Client: What chemical problem does this site pose?

Consultant: The target, a DUF4325 domain-containing protein from Methanosarcinaceae, mixes aromatic and aliphatic patches with charges of both signs. A binder must cover the greasy surface without stranding polar groups. All structures and binding changes here are computed, with no measurement to confirm them.

Client: Here are the sequences.

Target: MIDTVKIRVADSVGSGFCVASGDGQRIHEAIVGAFHINKKVKLSFSEVTDLTAAFLNAAIGQLYGKFSENFIREYLSVEDLSKEDLILFKKVVDRAKGYFKNPEPYRLAVQDVIGENDE

Starting binder: MRRRRYRDLGPEEREAVDAYATAFAFIRYAMKNGGDAEAALAEIAPALEKLSDEVLRIIFEVLDGDSRLVSFLLEFPRLRDVFEEVAEERARRR

The two are predicted to dock like this:
């Protein structure tokens, strides 16, 4: 039987301001800890008022360097994201997946994400 | 006066913060694998210096806890000035 632990992100951070990589790192460590004892994780973004790619890369993006995509899909779920934050979450995840499949050209990937707005 | 937050930024400013945050994440991942983080940061620092003070302040707030990346950015005078302002604000909130 696989238990699920619920993590309310705002409670773990201590506020709805989920912006800093350091706060994301704490969430990351909680997720990894649960995975190591074979528990699934449900992240709730209830009462999160600010959410950044920095926080999400630290909390979630790093997982794709430690666990397979299939494992993460089975063991991690998210809820209570607004439409805007869900778009950001998916973008962060997609970019992390891409990085870890081919990490060597990270400088080109950096330039691409910064310079893509020639428009 | 209420300080602008990430969600108060216009679409272009939010995209810039998200792009730089992702770039910093890639650099951090590469540092763990022996990548040349200093070279990558030097390449993006001129672009960072073109950002508004408000966006730069938010970038340094999102880099909180990433002292190695921050130390490389502080070699650029404008980035250092903005960082010192953010650090002073954090000290007052303690």
């Amino acid at each position: 039987m696989i238990d699920t632990v619920k993590i309310r992100v705002a409670d773990s951070v201590g506020s709805g301001f989920c912006v800093a990589s350091g706060d994301g790192q704490r969430i990351h460590e909680a997720i990894v800890g649960a995975f190591h004892i074979n528990k699934k994780v449900k992240l709730s973004f209830s009462e999160v008022t600010d959410l950044t790619a920095a926080f999400l890369n630290a909390a979630i993006g790093q997982l794709y360097g430690k666990f397979s995509e299939n494992f993460i899909r089975e063991y991690l779920s998210v809820e209570d994201l607004s439409k805007e934050d869900l778009i950001l979450f998916k973008k962060v995840v997609d970019r992390a997946k891409g990085y870890f499949k081919n990490p060597e050209p990270y400088r080109l990937a950096v330039q691409d994400v910064i310079g893509e707005n020639d428009e | 006066m209420r300080r602008r937050r990430y969600r108060d930024l216009g679409p272009e400013e939010r995209e810039a913060v998200d792009a730089y945050a992702t770039a910093f994440a890639f650099i951090r991942y590469a540092m763990k694998n022996g990548g040349d983080a200093e070279a990558a940061l030097a390449e993006i620092a001129p672009a960072l210096e073109k950002l508004s003070d408000e966006v730069l302040r938010i970038i340094f707030e999102v880099l909180d806890g990433d002292s190695r990346l921050v130390s490389f950015l502080l070699e650029f005078p404008r980035l250092r000035d903005v960082f010192e302002e953010v650090a002073e604000e954090r000290a007052r909130r303690r």

What does A19E do? Binder Ala19, in helix 1, rests against target Val113.

Consultant: It is predicted to bind more tightly and becomes the best design so far. Glu19 forms salt bridges with target Lys91 and Arg95, which probably outweigh repulsion from the target's nearby Asp112.

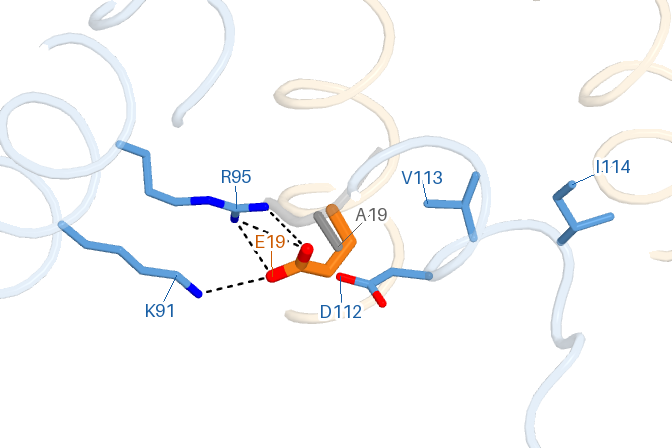
A19E near target Lys91, Arg95 and Asp112, with the old side chain gray, the new one orange and target residues blue. In every panel, a dashed line is a polar contact in that particular model; some don't hold up in repeat predictions, and the text doesn't count them.

Client: On top of that, D18N+G65D? Helix 1's Asp18 contacts target Ala53, and loop residue Gly65 grazes target Gly22.

Consultant: The pair comes out ahead in the prediction, and both swaps stay. Asn18 hydrogen-bonds to the target's Ala53 backbone and touches its Leu88, while Asp65 hydrogen-bonds to target Ser21. An amide can donate a hydrogen bond where a carboxylate cannot, though either swap could be responsible.

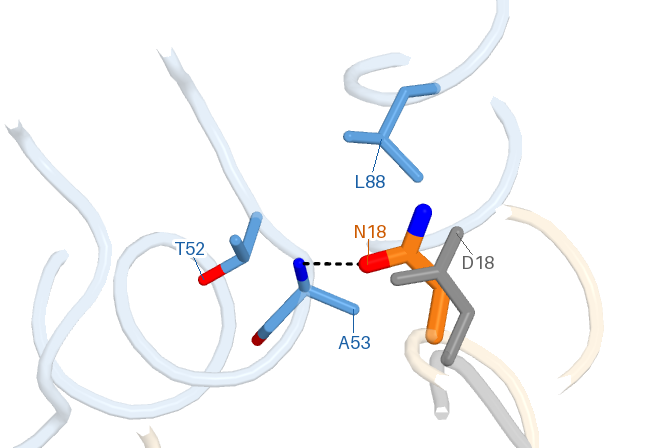
D18N beside target Thr52, Ala53 and Leu88.

Client: And E43A+V62L? Helix 2's Glu43 brushes target Val110 and Ile114. Helix 3's Val62 lies against target Val19 and Ala54, its backbone bonded to target Ser21.

Consultant: Predicted affinity is about level, so neither is kept. Ala43 remains peripheral, and Leu62 preserves valine's contacts while reaching target Thr52, apparently to little effect.

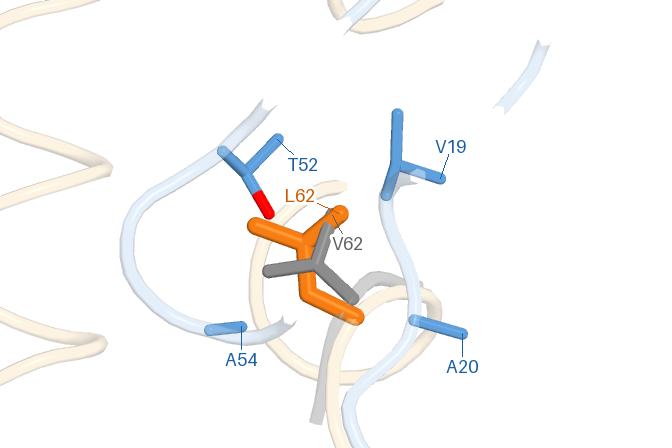
V62L among target Val19, Ala20, Thr52 and Ala54.

Client: What about R14Y+I44H? Arg14, in helix 1, forms a salt bridge with target Glu84; Ile44, in helix 2, has no lasting target contact.

Consultant: This design underperforms badly in silico, and its pose shifts. Tyr14 trades the salt bridge for a hydrogen bond to the target's Leu51 backbone. His44 finds no steady partner, but might disturb the binder's own packing.

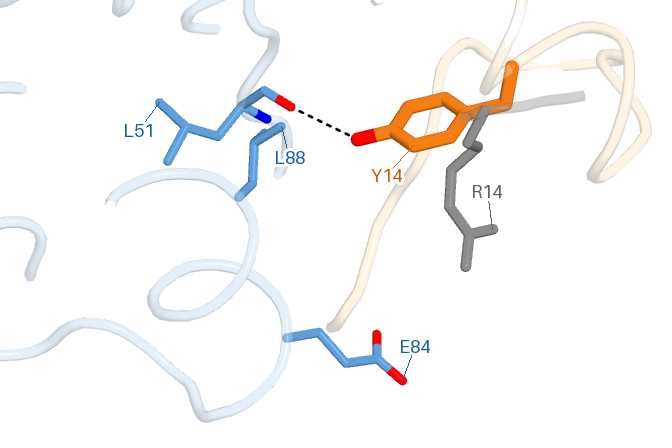
R14Y with target Leu51, Glu84 and Leu88.

Client: Take A21I+E43K. Helix 1's Ala21 sits against target Ala53 and Ala54, with binder Glu43 still at the rim.

Consultant: Predicted affinity is far lower. Ile21 touches the same alanines, Lys43 has no steady contact, and binder Thr22 loses its hydrogen bond to target Asn57. Crowding by the branched isoleucine is plausible, but the contacts don't settle it.

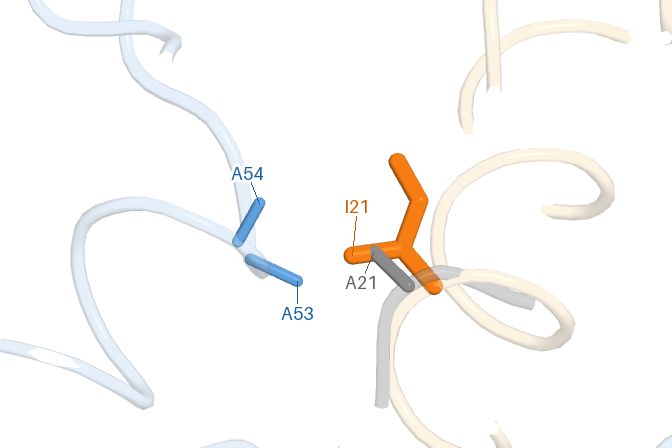
A21I against target Ala53 and Ala54.

Client: How does R14K+T22D fare? Both replace polar partners on helix 1: Arg14 pairs with target Glu84, Thr22 with target Asn57.

Consultant: The prediction hardly moves, and the pair is set aside. Lys14 loses the salt bridge, while Asp22 keeps the Asn57 bond and gains a salt bridge to target Arg95. Loss and gain may cancel.

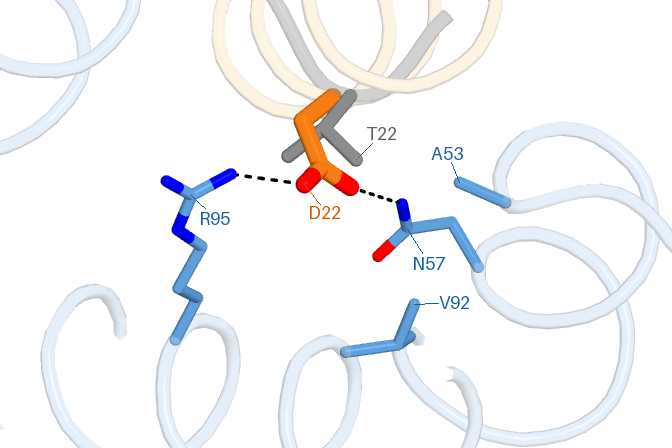
T22D near target Asn57 and Arg95.

Client: And A21P+E43T, replacing the alanine against target Ala53 and Ala54 and the glutamate skirting target Val110?

Consultant: It falls far behind in the prediction, with no reliable binding arrangement. Proline lacks the backbone NH a helix needs and may distort helix 1, though Thr43 could contribute.

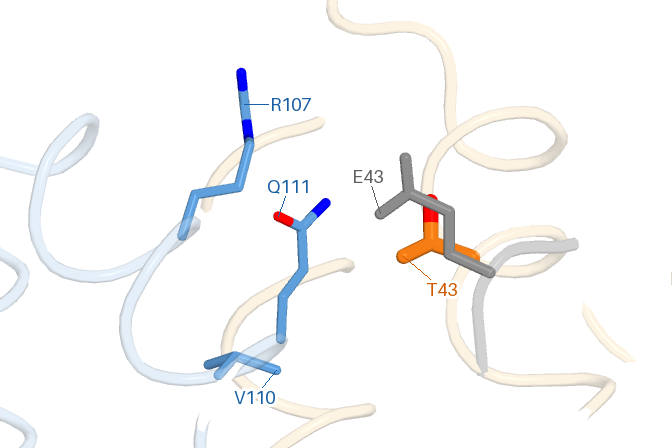
E43T near target Arg107, Val110 and Gln111.

Client: What of Y6F+A47R? Tyr6, in the opening loop, leans on target Thr52; helix 2's Ala47 just reaches target Ile114.

Consultant: Together they are predicted to improve binding, giving a new best design so far. Phe6 keeps the Thr52 contact without a hydroxyl. Arg47 lies along target Ile114 and Glu116 and hydrogen-bonds to the latter's backbone. That longer reach may help, but neither swap is isolated.

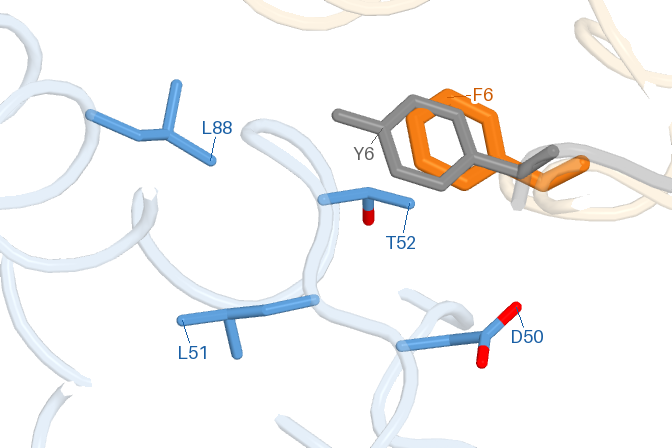
Y6F with target Asp50, Leu51, Thr52 and Leu88.

Client: M1Q, where the binder's terminal methionine has no persistent target contact?

Consultant: Predicted binding is essentially unchanged, and Met1 stays. Glutamine makes no lasting contact either, which probably explains the indifference.

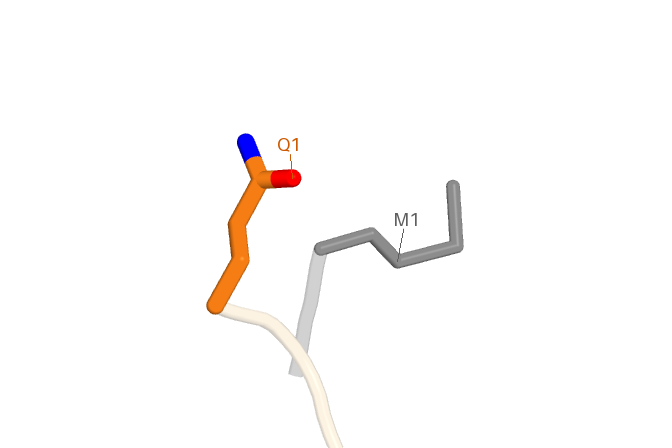
M1Q, with the old binder laid onto the new pose and no target residue close enough to draw.

Client: Consider R7E+F26K. Loop residue Arg7 touches target Asp50 and bonds to it through its backbone. Helix 1's Phe26 nestles among target Arg95, Ala96, Tyr99, Ala109 and Val113.

Consultant: It is predicted to bind much more weakly, and no trustworthy pose emerges. Lysine would put charge into a largely nonpolar pocket beside Arg95, and glutamate would face the acidic Asp50. Either could hurt.

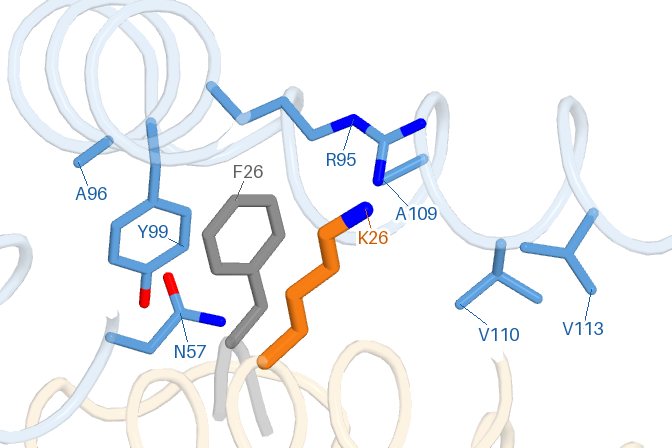
F26K amid target Arg95, Ala96, Tyr99, Ala109 and Val113.

Client: And Y29W+R47A? Helix 1's Tyr29 bonds to the target backbone at Asn57 and Gln62 and contacts target Tyr99 and Phe100. Binder Arg47 holds target Ile114 and Glu116.

Consultant: It roughly ties in silico and is not adopted. Trp29 loses those hydrogen bonds but covers more surface, including target Gly61; Ala47 retains only Ile114. Broader packing may compensate, or Arg47 may matter less than it seemed.

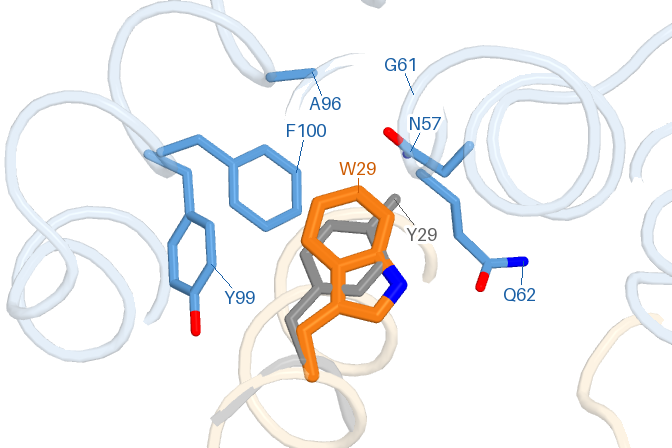
Y29W beside target Gly61, Gln62, Tyr99 and Phe100.

Client: What happens with N18E+R28V, both in helix 1? Asn18 bonds to the target's Ala53 backbone, and Arg28 skims target Ser21.

Consultant: They are predicted to impair binding severely, leaving the pose uncertain. Glutamate cannot donate asparagine's hydrogen bond and would bring charge near target Leu88. Valine also suits helices poorly, so the cause is unresolved.

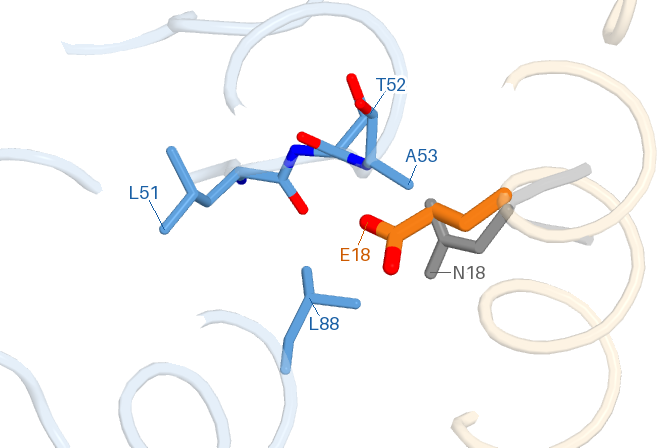
N18E near target Ala53 and Leu88, with the variant laid onto the earlier design's pose.

Client: How about A23R+D36N? Helix 1's Ala23 grazes target Val110, Val113 and Ile114, and loop residue Asp36 bonds through its backbone to target Tyr106.

Consultant: Predicted affinity holds steady, so neither carries forward. Arg23 settles against Val110, while Asn36 loses the hydrogen bond and several helix 1 contacts with Val113 and Ile114 slip. These changes may offset each other.

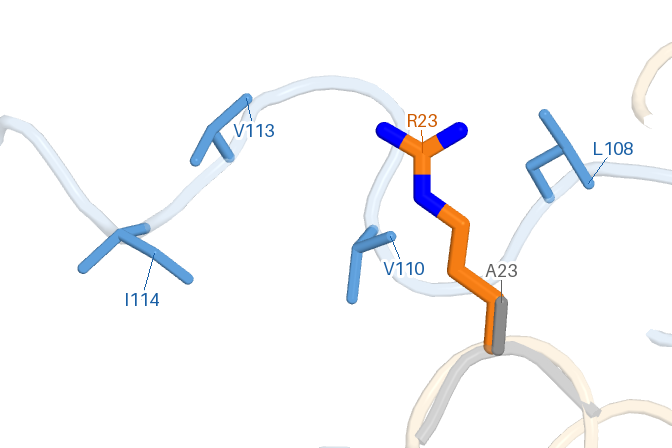
A23R near target Val110, Val113 and Ile114.

Client: And F26K+R47E, replacing the ring beside target Tyr99 and the arginine along target Ile114 and Glu116?

Consultant: It underperforms heavily in silico, with no dependable pose. Glu47 could repel Glu116, but both designs containing Lys26 fare this way, which suggests the pocket needs its nonpolar occupant.

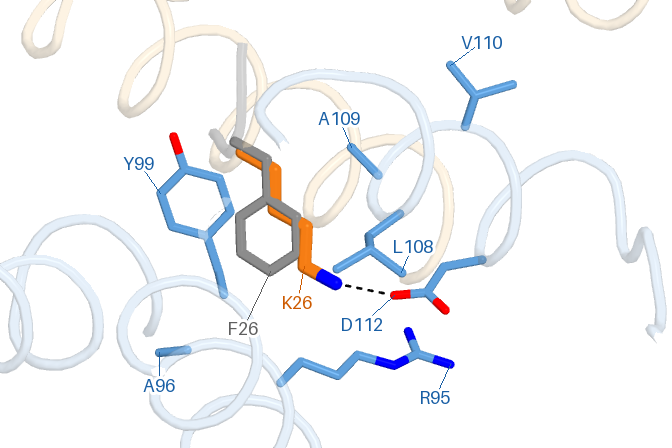
F26K with target Arg95, Ala96, Tyr99 and Ala109.

Client: What does A21M+D36L give? Binder Ala21 now touches target Ala54, and binder Asp36 has its backbone bond to target Tyr106.

Consultant: Predicted affinity is lower. Met21 reaches target Ala53 and Ala54, but binder Val62 loses Ala54, and Leu36 scarcely meets Tyr106. Asn36 lost that same bond without an overall penalty, so I suspect crowding at binder position 21.

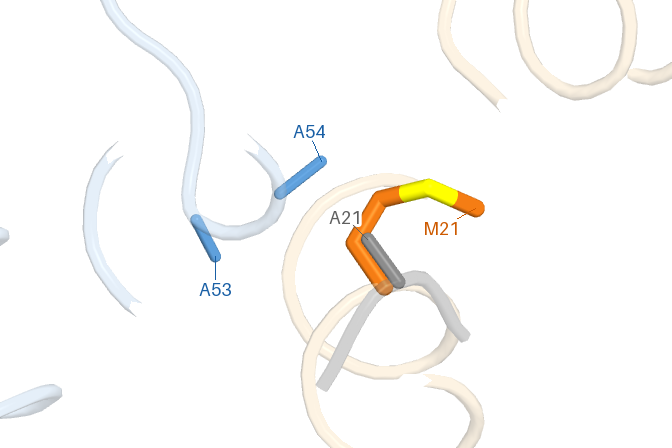
A21M against target Ala53 and Ala54.

Client: F6N+A40R? Binder Phe6 rests on target Thr52, and helix 2's Ala40 on target Tyr106.

Consultant: It comes out far behind in the prediction. Both contacts persist, but Arg40 also presses against target Arg107. Repulsion between those positive charges is a likely cost, and the smaller, polar Asn6 may add another.

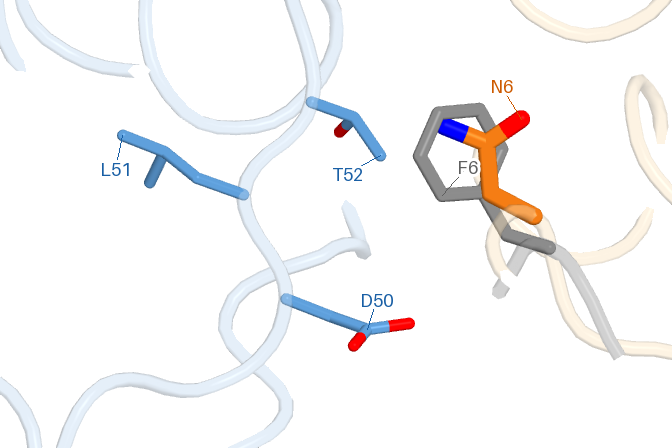
F6N beside target Asp50, Leu51 and Thr52.

Client: And R7H+V62T, replacing the arginine on target Asp50 and the valine on target Val19 and Ala54?

Consultant: There is no clear predicted change, and neither is kept. His7 preserves the Asp50 backbone bond and adds a bond to the target's Thr49 backbone. Thr62 reproduces valine's contacts, probably because their shapes are similar.

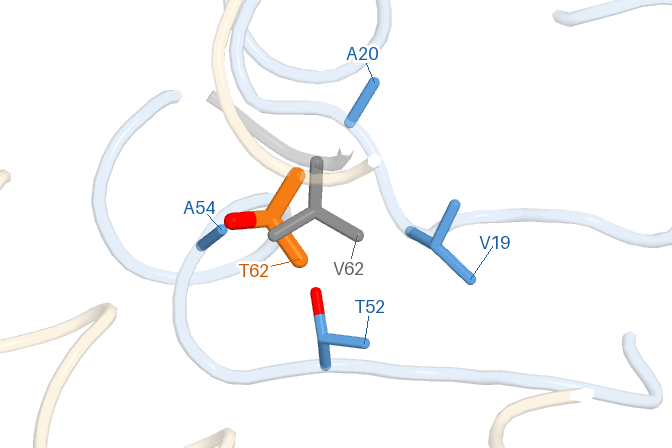
V62T among target Val19, Ala20, Thr52 and Ala54.

Client: What about D36F+V62I? Binder Asp36 bonds to target Tyr106, and binder Val62 to target Ser21 while touching target Val19 and Ala54.

Consultant: This design is predicted to bind more weakly. Phe36 keeps the backbone bond and touches target Arg107, but binder Ala40 leaves Tyr106. Ile62 keeps valine's packing with weakened hydrogen bonding to Ser21. Either disturbance might account for it.

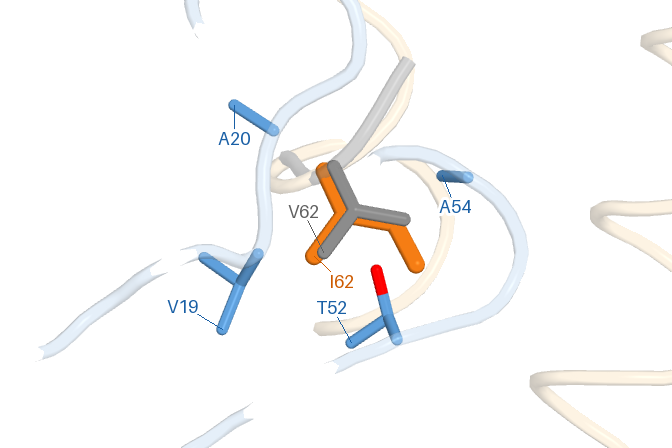
V62I with target Val19, Ala20, Thr52 and Ala54.

Client: Which design is best overall?

Consultant: The one carrying Y6F+D18N+A19E+A47R+G65D. It far outperforms the start in silico, with a confidently modelled interface.

Final binder: MRRRRFRDLGPEEREAVNEYATAFAFIRYAMKNGGDAEAALAEIAPRLEKLSDEVLRIIFEVLDDDSRLVSFLLEFPRLRDVFEEVAEERARRR

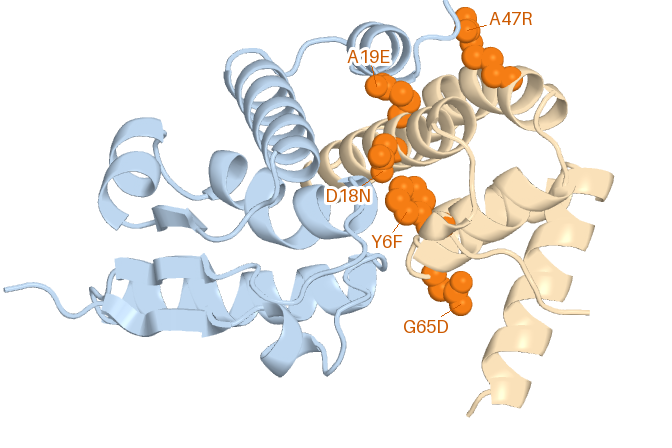
The whole final complex, with the target pale blue, the binder pale orange and side chains differing from the start as orange spheres.

Client: So what does this target want?

Consultant: The predictions favor an interface centered on binder helix 1. Phe26 fills the pocket by target Tyr99, and tyrosine or tryptophan at 29 covers target Gln62 and Phe100. The clearest evidence is for glutamate at 19, facing target Lys91 and Arg95, since that swap stands alone.

From paired swaps, they more tentatively favor a hydrogen-bond donor at binder position 18, alanine at 21 and 40, and a ring at 6. Arg47 and Asp65 each arrived with a predicted gain, though Asp65 has no steady contact in the final model. Position 62 appears to accept valine, leucine or threonine against target Val19 and Ala54.

They argue against lysine at binder position 26, bulk or proline at 21, glutamate at 18, and positive charge at 40 beside target Arg107.